# Tuning a nanobody against the TrpR-related protein YerC/YecD

The target was YerC/YecD, a TrpR-related protein from an unclassified member of the Bacillota. The site was a mostly helical surface that included a short loop and mixed hydrophobic side chains with charged ones.

The target sequence, possibly one domain of the protein: MDDKYLMLYEAFLTCESQDEIRVFLEDVCTYKEIEAMADRLWVARLLSAGYTYEHIEKMTSISSATISRVNRCLIKGNGGYRNVLEKSGTK

The starting nanobody: QVQLQESGGGLVQPGGSLRLSCSASGSTSSIFGMGWYRQALGKQRELVANIFGDGFTAYIDSVKGRFTISRDNAKNMVYLQMNSLKPEDTAVYFCNAVDFSRDGDAPFEHYWGQGTQVTVSS

Predicted structure:
């Protein structure tokens, strides 16, 4: 079995609430890792709202390199940002 | 493909309030965010507030605490409650909706209403 990545994905699917996800992430990740993930998703939302890179840099402390990487993933990534934005945005 | 119609603009004194409304119709099932932009005379259009279907919101700093964006998903309506209005809020306000782009050069496509004038003057 025993693809460790499959086990990780299945662990997220086992969580049934925000609180269960929070405590799992807090055990598995450092604060910096959680913050980086939250920042990248926030950047994706701000880009979708029409904010420029310059505006996002001023609103946040997030580097232009990170903003550019998120944007590239929105265009040519694996669909992860698009799927989450679509599902959360349409209800 | 998506039609947006604004209402609620008008003339108001400083310190007053207005509520803008925007209805969305057409092919709206993939729209994942809606918002308000404004354009003052001689200036570029700027984002004011945005809301997603899950209720997350974003505001520019100059309107935080004074403006509130809200959404009625059942009616495909977005509202902007504008309180403590100042002369610098004078602009044409545009409703906006966002979908993913089908163009490989950009991630998003935006739809716009015709705009509604808000004038704040004594």
């Amino acid at each position: 079995m025993d693809d460790k990545y499959l086990m990780l994905y299945e662990a997220f699917l086992t969580c049934e609430s925000q609180d269960e996800i929070r405590v799992f992430l807090e055990d598995v990740c450092t604060y910096k890792e959680i913050e980086a993930m939250a920042d990248r998703l926030w950047v994706a939302r701000l880009l979708s709202a029409g904010y420029t890179y310059e505006h996002i840099e001023k609103m946040t402390s997030i580097s232009s390199a990170t903003i550019s990487r998120v944007n590239r993933c929105l265009i040519k990534g694996n669909g992860g940002y698009r799927n989450v934005l679509e599902k959360s945005g349409t209800k | 493909q998506v039609q947006l119609q604004e209402s609620g603009g008008g003339l108001v004194q400083p310190g007053g309030s207005l509520r803008l409304s925007c209805s969305a119709s057409g092919s709206t099932s993939s729209i994942f965010g809606m918002g308000w932009y404004r354009q003052a005379l001689g200036k570029q259009r700027e984002l004011v507030a945005n809301i997603f279907g899950d209720g997350f919101t974003a505001y520019i700093d100059s309107v935080k605490g004074r403006f509130t964006i809200s959404r009625d998903n059942a009616k495909n309506m977005v509202y902007l409650q504008m309180n403590s209005l100042k002369p610098e809020d004078t602009a044409v306000y545009f409703c906006n909706a966002v979908d993913f782009s089908r163009d490989g050069d950009a991630p998003f496509e935006h739809y716009w209403g015709q705009g509604t004038q808000v004038t704040v003057s004594s």

Residues are numbered sequentially along each chain, without an antibody numbering scheme. Every structure and outcome here was computed, and none was confirmed by experiment. A script made each variant by swapping residues in the template, meaning the best design so far. CDR1, CDR2 and CDR3 are the nanobody's three binding loops.

## Ser29 to Thr, Phe56 to Leu and Tyr59 to Thr

In CDR2, Phe56 rested against the target's Arg45 and Tyr59 grazed its Tyr51, while Ser29 in CDR1 just reached target Thr90. Predicted affinity was lower with the three swaps, so the starting design remained the template. The variant could not be placed reliably on the target, and no single swap could be blamed.

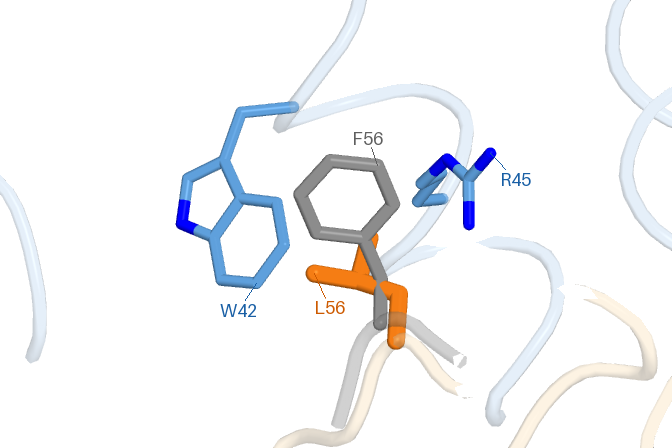
Phe56 to Leu, with the old side chain in gray, the new one in orange and target Trp42 and Arg45 in blue. Dashes in these pictures mark polar contacts in a single prediction; a bond that most other predictions lack is treated as absent in the text.

## Phe32 to Met

Phe32, in CDR1, lay against target Ser48, Leu85 and Gly89. Methionine lowered predicted affinity and was dropped. No dependable binding pose emerged, but a flexible chain may fill this spot less well than a flat, rigid ring.

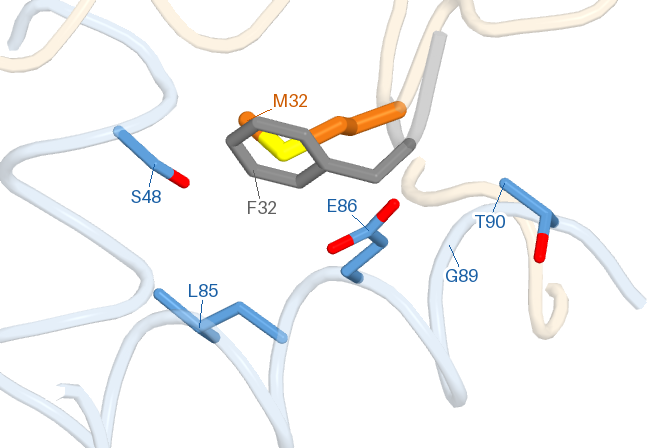
Phe32 to Met beside target Ser48, Leu85 and Gly89.

## Gly53 to Asn and Phe108 to Asp

Gly53 in CDR2 shared a backbone hydrogen bond with target Gly89, and Phe108 in CDR3 sat against target Leu47, Ser48 and Leu74. The pair gave far lower predicted affinity and was discarded. The pose was uncertain. Burying a charge between leucines would probably be costly, though losing the compact glycine could also have mattered.

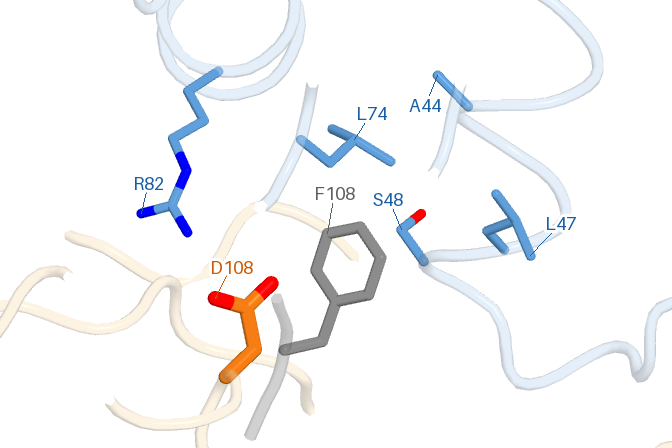
Phe108 to Asp, laid onto the template's pose, near target Leu47, Ser48 and Leu74.

## Asn50 to Val and Phe108 to Trp

Asn50 in CDR2 touched target Ala49, while Phe108 met target Leu47, Ser48 and Leu74. Predicted affinity was higher, and this variant became the template.

Val50 reached both Ala49 and Tyr51 on the target, and Trp108 lay against its Ser48, Leu74 and Leu85. Binder Ala58 and Ile60 also engaged Tyr51, and Phe52 met target Trp42, while binder Asp54, Phe56 and Pro107 gave up contacts. A nonpolar residue at 50 and a broader ring at 108 plausibly suited these largely hydrophobic patches, although this variant could not separate their effects.

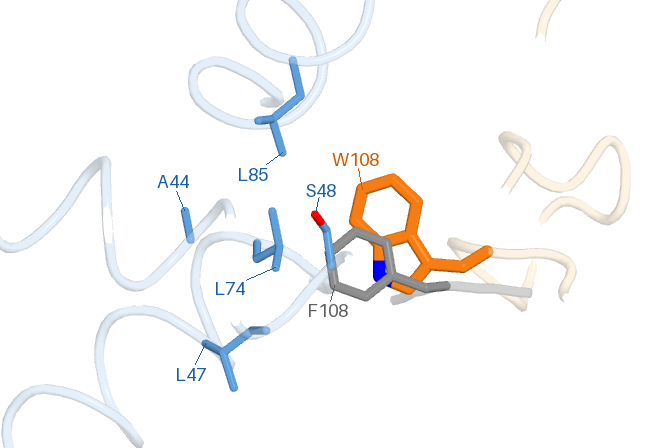
Phe108 to Trp among target Leu47, Ser48, Leu74 and Leu85.

## Phe32 to His, Asp54 to Gln and His110 to Tyr

Phe32 contacted target Ser48, Asp54 in CDR2 formed a salt bridge with target Arg45, and His110 in CDR3 skimmed the target from Ser48 through Gly50. With predicted affinity far lower, the template stood. No reliable pose was found. Neutral glutamine cannot form a salt bridge and histidine is more polar than phenylalanine, so there were several possible causes.

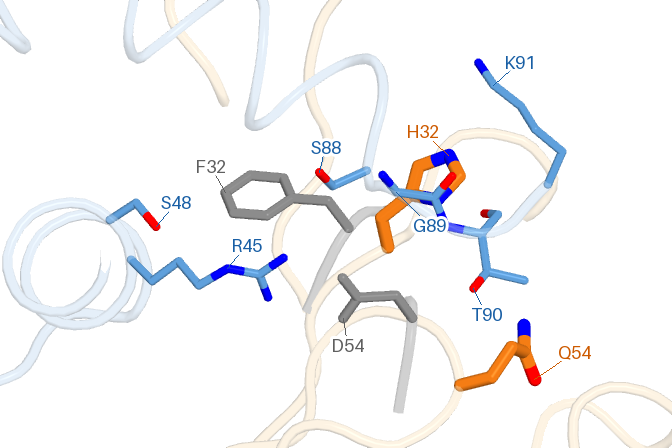
Asp54 to Gln and Phe32 to His, laid onto the template's pose, near target Arg45 and Ser48.

## Gly53 to Phe, Asp54 to Leu and Tyr59 to Ile

Gly53 brushed target Ser88 and Gly89, Asp54 paired with target Arg45, and Tyr59 lightly touched target Tyr51 and Met59. This variant had much lower predicted affinity and was set aside. Its placement was unresolved, but the missing charge or crowding from a ring in place of glycine could have been responsible.

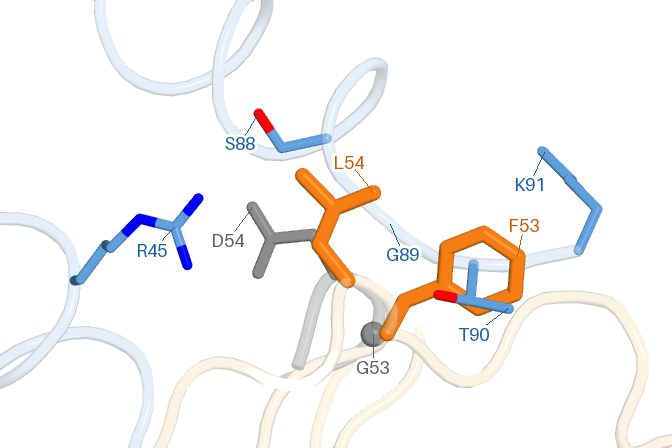
Asp54 to Leu and Gly53 to Phe, laid onto the template's pose, near target Arg45, Ser88 and Gly89.

## Phe100 to Leu

In CDR3, Phe100 lay across target Arg82, Leu85 and Glu86. Predicted affinity was essentially unchanged, and the template kept phenylalanine. Leucine held on to Glu86 alone, while binder Phe32 picked up Leu85, which may have offset the loss.

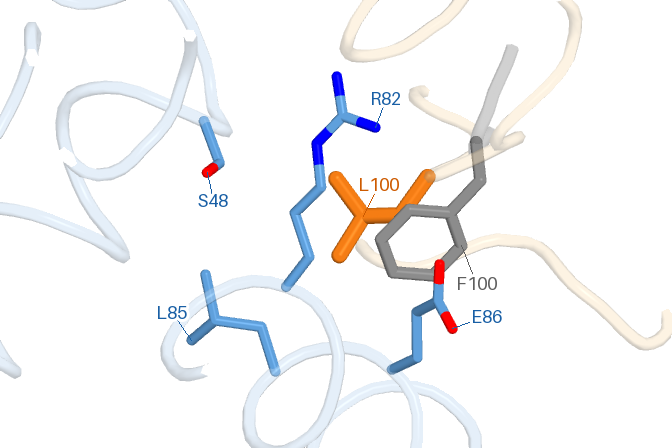
Phe100 to Leu beside target Arg82, Leu85 and Glu86.

## Phe56 to Ile

In this template, Phe56 made only glancing contact with target Trp42 and Arg45. Isoleucine gave higher predicted affinity and was carried forward. It settled against Trp42, suggesting that a compact, branched side chain fitted beside the target's ring better than another ring did. Leucine had been tried here only alongside other swaps on an older template, so it offered no clean comparison.

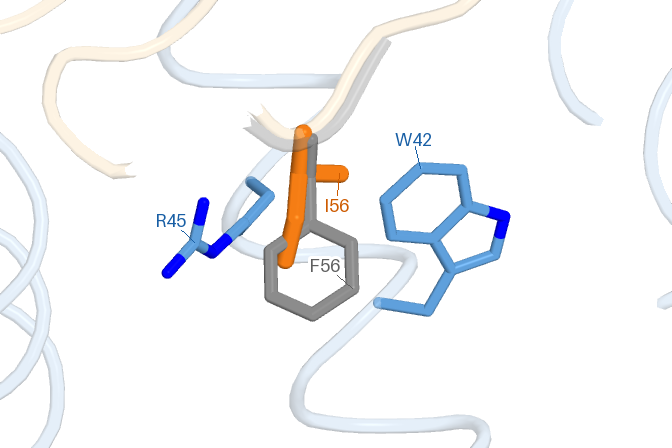
Phe56 to Ile beside target Trp42 and Arg45.

## Trp108 to Phe

This swap restored the starting residue at 108, where tryptophan now leaned on target Ser48. Predicted affinity came out far lower, so tryptophan stayed. Phenylalanine touched target Leu47, Ser48 and Leu74, but the backbone hydrogen bond between binder Gly53 and target Gly89 disappeared. The larger ring probably filled the space better, and this isolated reversal suggested that it had contributed to the earlier gain.

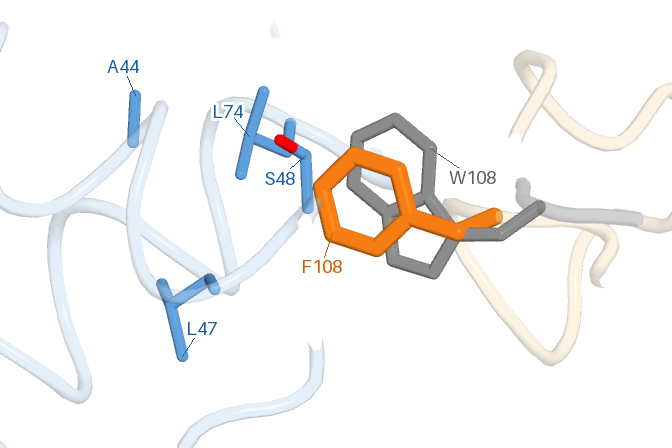
Trp108 to Phe near target Leu47, Ser48 and Leu74.

## Ser29 to Thr

Ser29 sat at the rim of the interface, just within reach of target Thr90. Threonine left predicted affinity about the same and was not adopted. Its contact was equally faint, so the extra methyl group apparently had little to act on.

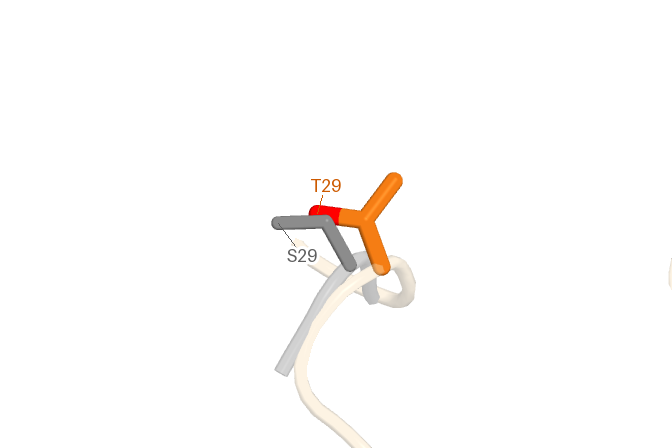
Ser29 to Thr, with no target residue close enough to be drawn.

## Phe52 to Leu

Phe52, in CDR2, covered target Arg45 and Ala49. Predicted affinity was far lower with leucine, and the template was kept. The complex could not be modelled with confidence. A flat ring can lie along an arginine side chain, which leucine may have been unable to mimic despite also being hydrophobic.

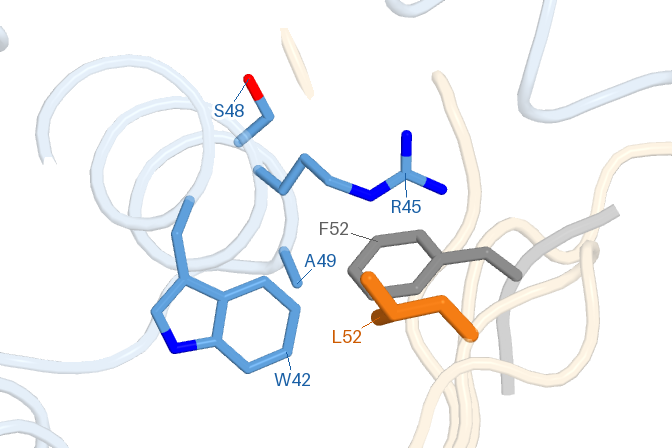
Phe52 to Leu near target Trp42, Arg45 and Ala49.

## Asp54 to Asn

Asp54 supplied the negative half of the salt bridge with target Arg45. The swap gave far lower predicted affinity and was rejected. There was no trustworthy pose to inspect, but asparagine is nearly the same size and shape as aspartate, which pointed to the lost charge as the cause.

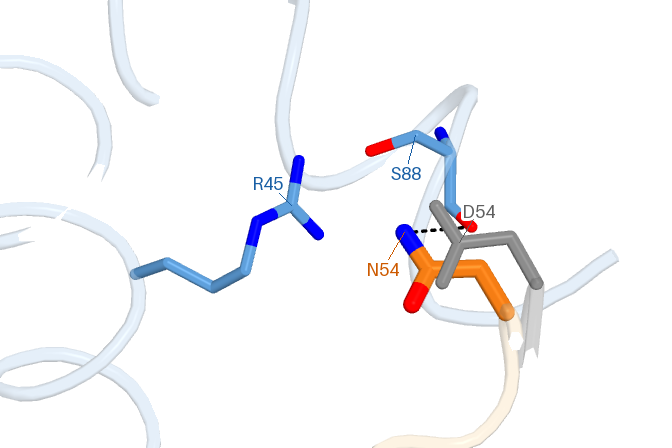
Asp54 to Asn beside target Arg45 and Ser88.

## Phe32 to His, Tyr59 to Trp and Ser101 to Gln

Phe32 rested on target Ser48 and Gly89, Tyr59 grazed target Tyr51 and Met59, and Ser101 in CDR3 had a backbone hydrogen bond with target Arg82. Together the swaps made predicted affinity much lower, and none was kept. The pose was uncertain. Losing Phe32 was a reasonable suspect given the methionine result, though the other swaps could not be cleared.

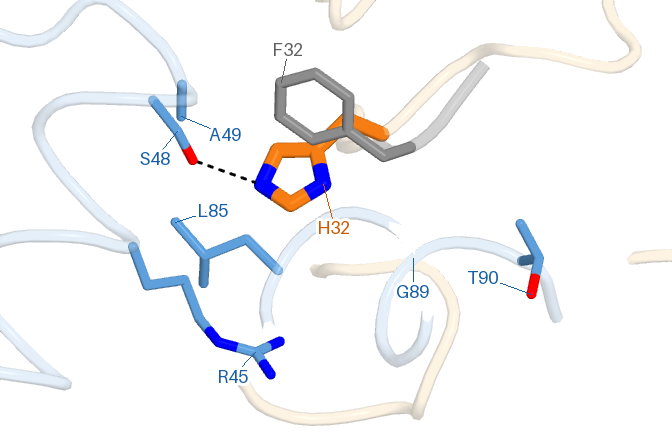
Phe32 to His near target Ser48, Leu85 and Gly89.

## Val50 to Asn and His110 to Tyr

Val50 sat against target Ala49 and Tyr51, while His110 only skimmed Ala49. Predicted affinity was far lower, leaving the template as it was.

Asn50 kept Ala49 but lost Tyr51. In the framework, binder Glu46 lost its hydrogen bond to target His55, and binder Leu47 came away from target Ala49 and Gly50. New hydrogen bonds joined Tyr110 to the backbone of target Ser48 and Tyr59 to target Tyr51. These apparently did not repay the losses, although neither swap was tested alone.

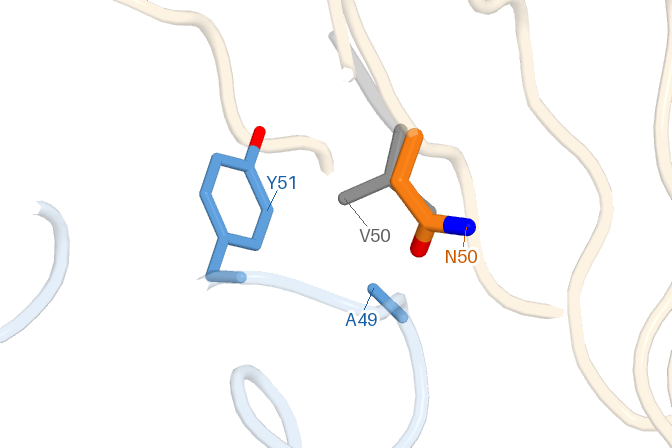
Val50 to Asn beside target Ala49 and Tyr51.

## Ala58 to Asn

Ala58, in CDR2, nestled against target Trp42 and Tyr51 and made a backbone hydrogen bond to the latter. Asparagine sent predicted affinity far lower, so alanine remained. No convincing pose was obtained, but a larger, polar side chain probably fitted poorly between the aromatic rings.

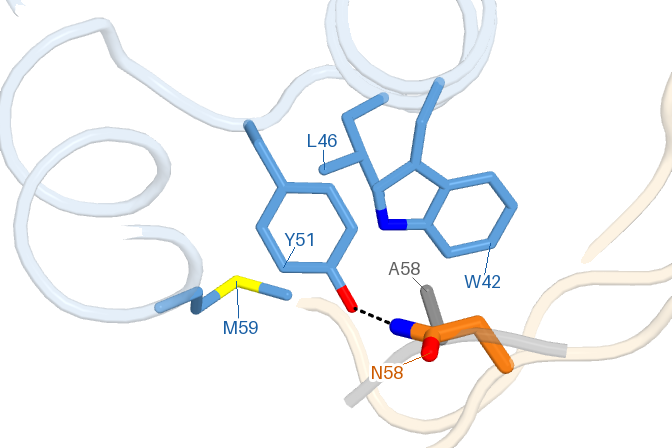
Ala58 to Asn among target Trp42, Leu46, Tyr51 and Met59.

## Ser29 to Thr, Val50 to Phe and Pro107 to Leu

Ser29 brushed target Thr90, Val50 contacted target Ala49 and Tyr51, and Pro107 in CDR3 touched target Ile75. The combination had higher predicted affinity and became the template.

Phe50 kept valine's partners and added a backbone hydrogen bond to Tyr51, Leu107 lay against target Leu74 and Arg82, and Thr29 stayed peripheral. Binder Phe32 and Gly53 lost their hold on target Gly89. Since threonine alone had made little difference, the gain likely came from fuller hydrophobic packing at 50, 107 or both.

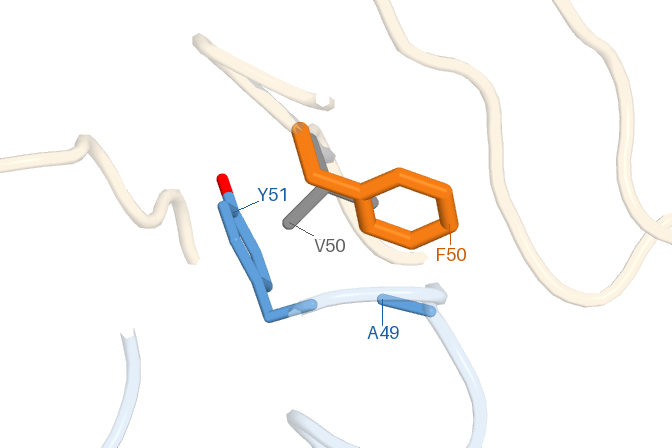
Val50 to Phe beside target Ala49 and Tyr51.

## Tyr59 to His

Tyr59 had only marginal contact with target Tyr51 and Met59. Predicted affinity hardly moved, and tyrosine was retained. Histidine grazed the same residues, suggesting that this side chain contributed little.

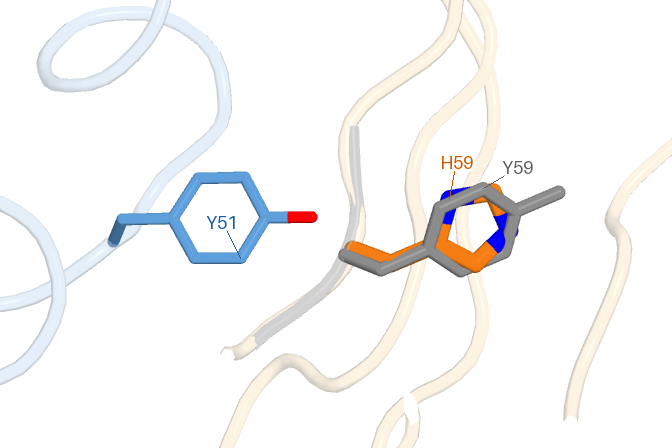
Tyr59 to His near target Tyr51.

## Phe32 to Ile, Phe50 to Tyr and Phe52 to Gly

Phe32 met target Ser48 and Leu85, Phe50 engaged target Ala49 and Tyr51, and Phe52 spanned target Trp42, Arg45 and Ala49. Far lower predicted affinity ruled this variant out. It had no reliable pose. Single swaps at 32 and 52 had already been unfavorable, so losing those rings may have been enough, and the effect of tyrosine at 50 remained unknown.

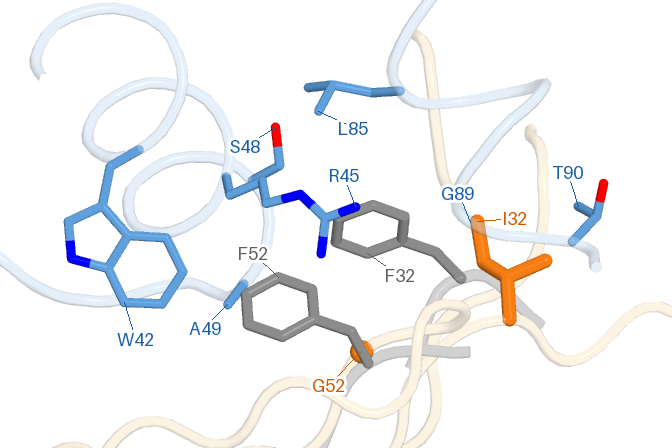
Phe32 to Ile and Phe52 to Gly, laid onto the template's pose, near target Trp42, Arg45, Ser48 and Leu85.

## Ile31 to His

Ile31, in CDR1, made faint contact with target Gly89. Predicted affinity was lower with histidine, and the swap was not kept. His31 settled on target Thr90 and binder Phe100 traded target Glu86 for Ser48, while Phe32 lost Ser48 and Phe52 lost target Trp42. The new contact at the rim may have disturbed more valuable packing near the center.

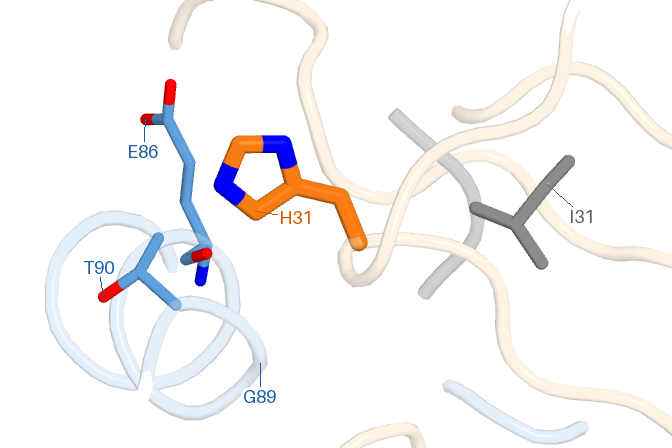
Ile31 to His, with the template laid onto the variant's pose, near target Glu86, Gly89 and Thr90.

## The resulting design

The best design overall came from the variant combining Ser29 to Thr, Val50 to Phe and Pro107 to Leu, which also inherited Ile56 and Trp108. Its predicted affinity was far higher than the starting nanobody's, and its interface was modelled with confidence.

Its sequence: QVQLQESGGGLVQPGGSLRLSCSASGSTTSIFGMGWYRQALGKQRELVAFIFGDGITAYIDSVKGRFTISRDNAKNMVYLQMNSLKPEDTAVYFCNAVDFSRDGDALWEHYWGQGTQVTVSS

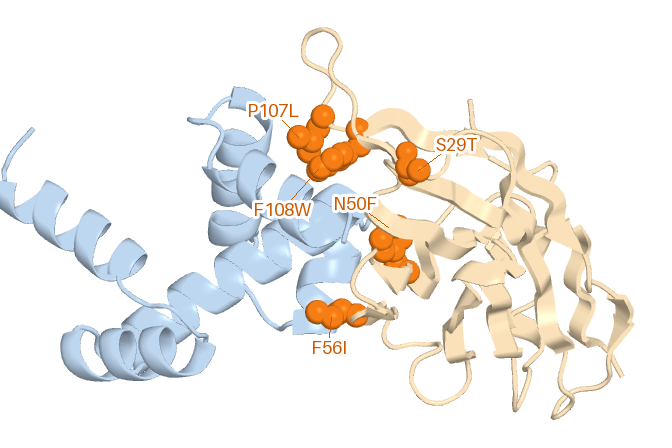
The whole final complex, with the target in pale blue, the binder in pale orange and side chains that differ from the start as orange spheres.

## What this target wants from a binder

The predictions favored a hydrophobic CDR2 face over target Trp42, Arg45, Ala49 and Tyr51. That meant an aromatic ring at binder position 52, a compact isoleucine at 56 and a small alanine at 58, with a negatively charged Asp54 to pair with Arg45. A nonpolar residue at 50 also appeared helpful, though it was only ever changed alongside other positions.

Around target Ser48 and Leu85, the models preferred binder Phe32 and the broad ring of Trp108, with Leu107 possibly helping against target Leu74 and Arg82. Binder positions 29, 59 and 100 each tolerated a modest swap without gaining from it.

The predictions argued against neutralizing Asp54, giving up the rings at 32 or 52, shrinking Trp108, putting a larger polar residue at 58 or placing histidine at 31. Extra contacts at the edge were not favored when central packing was lost along with them.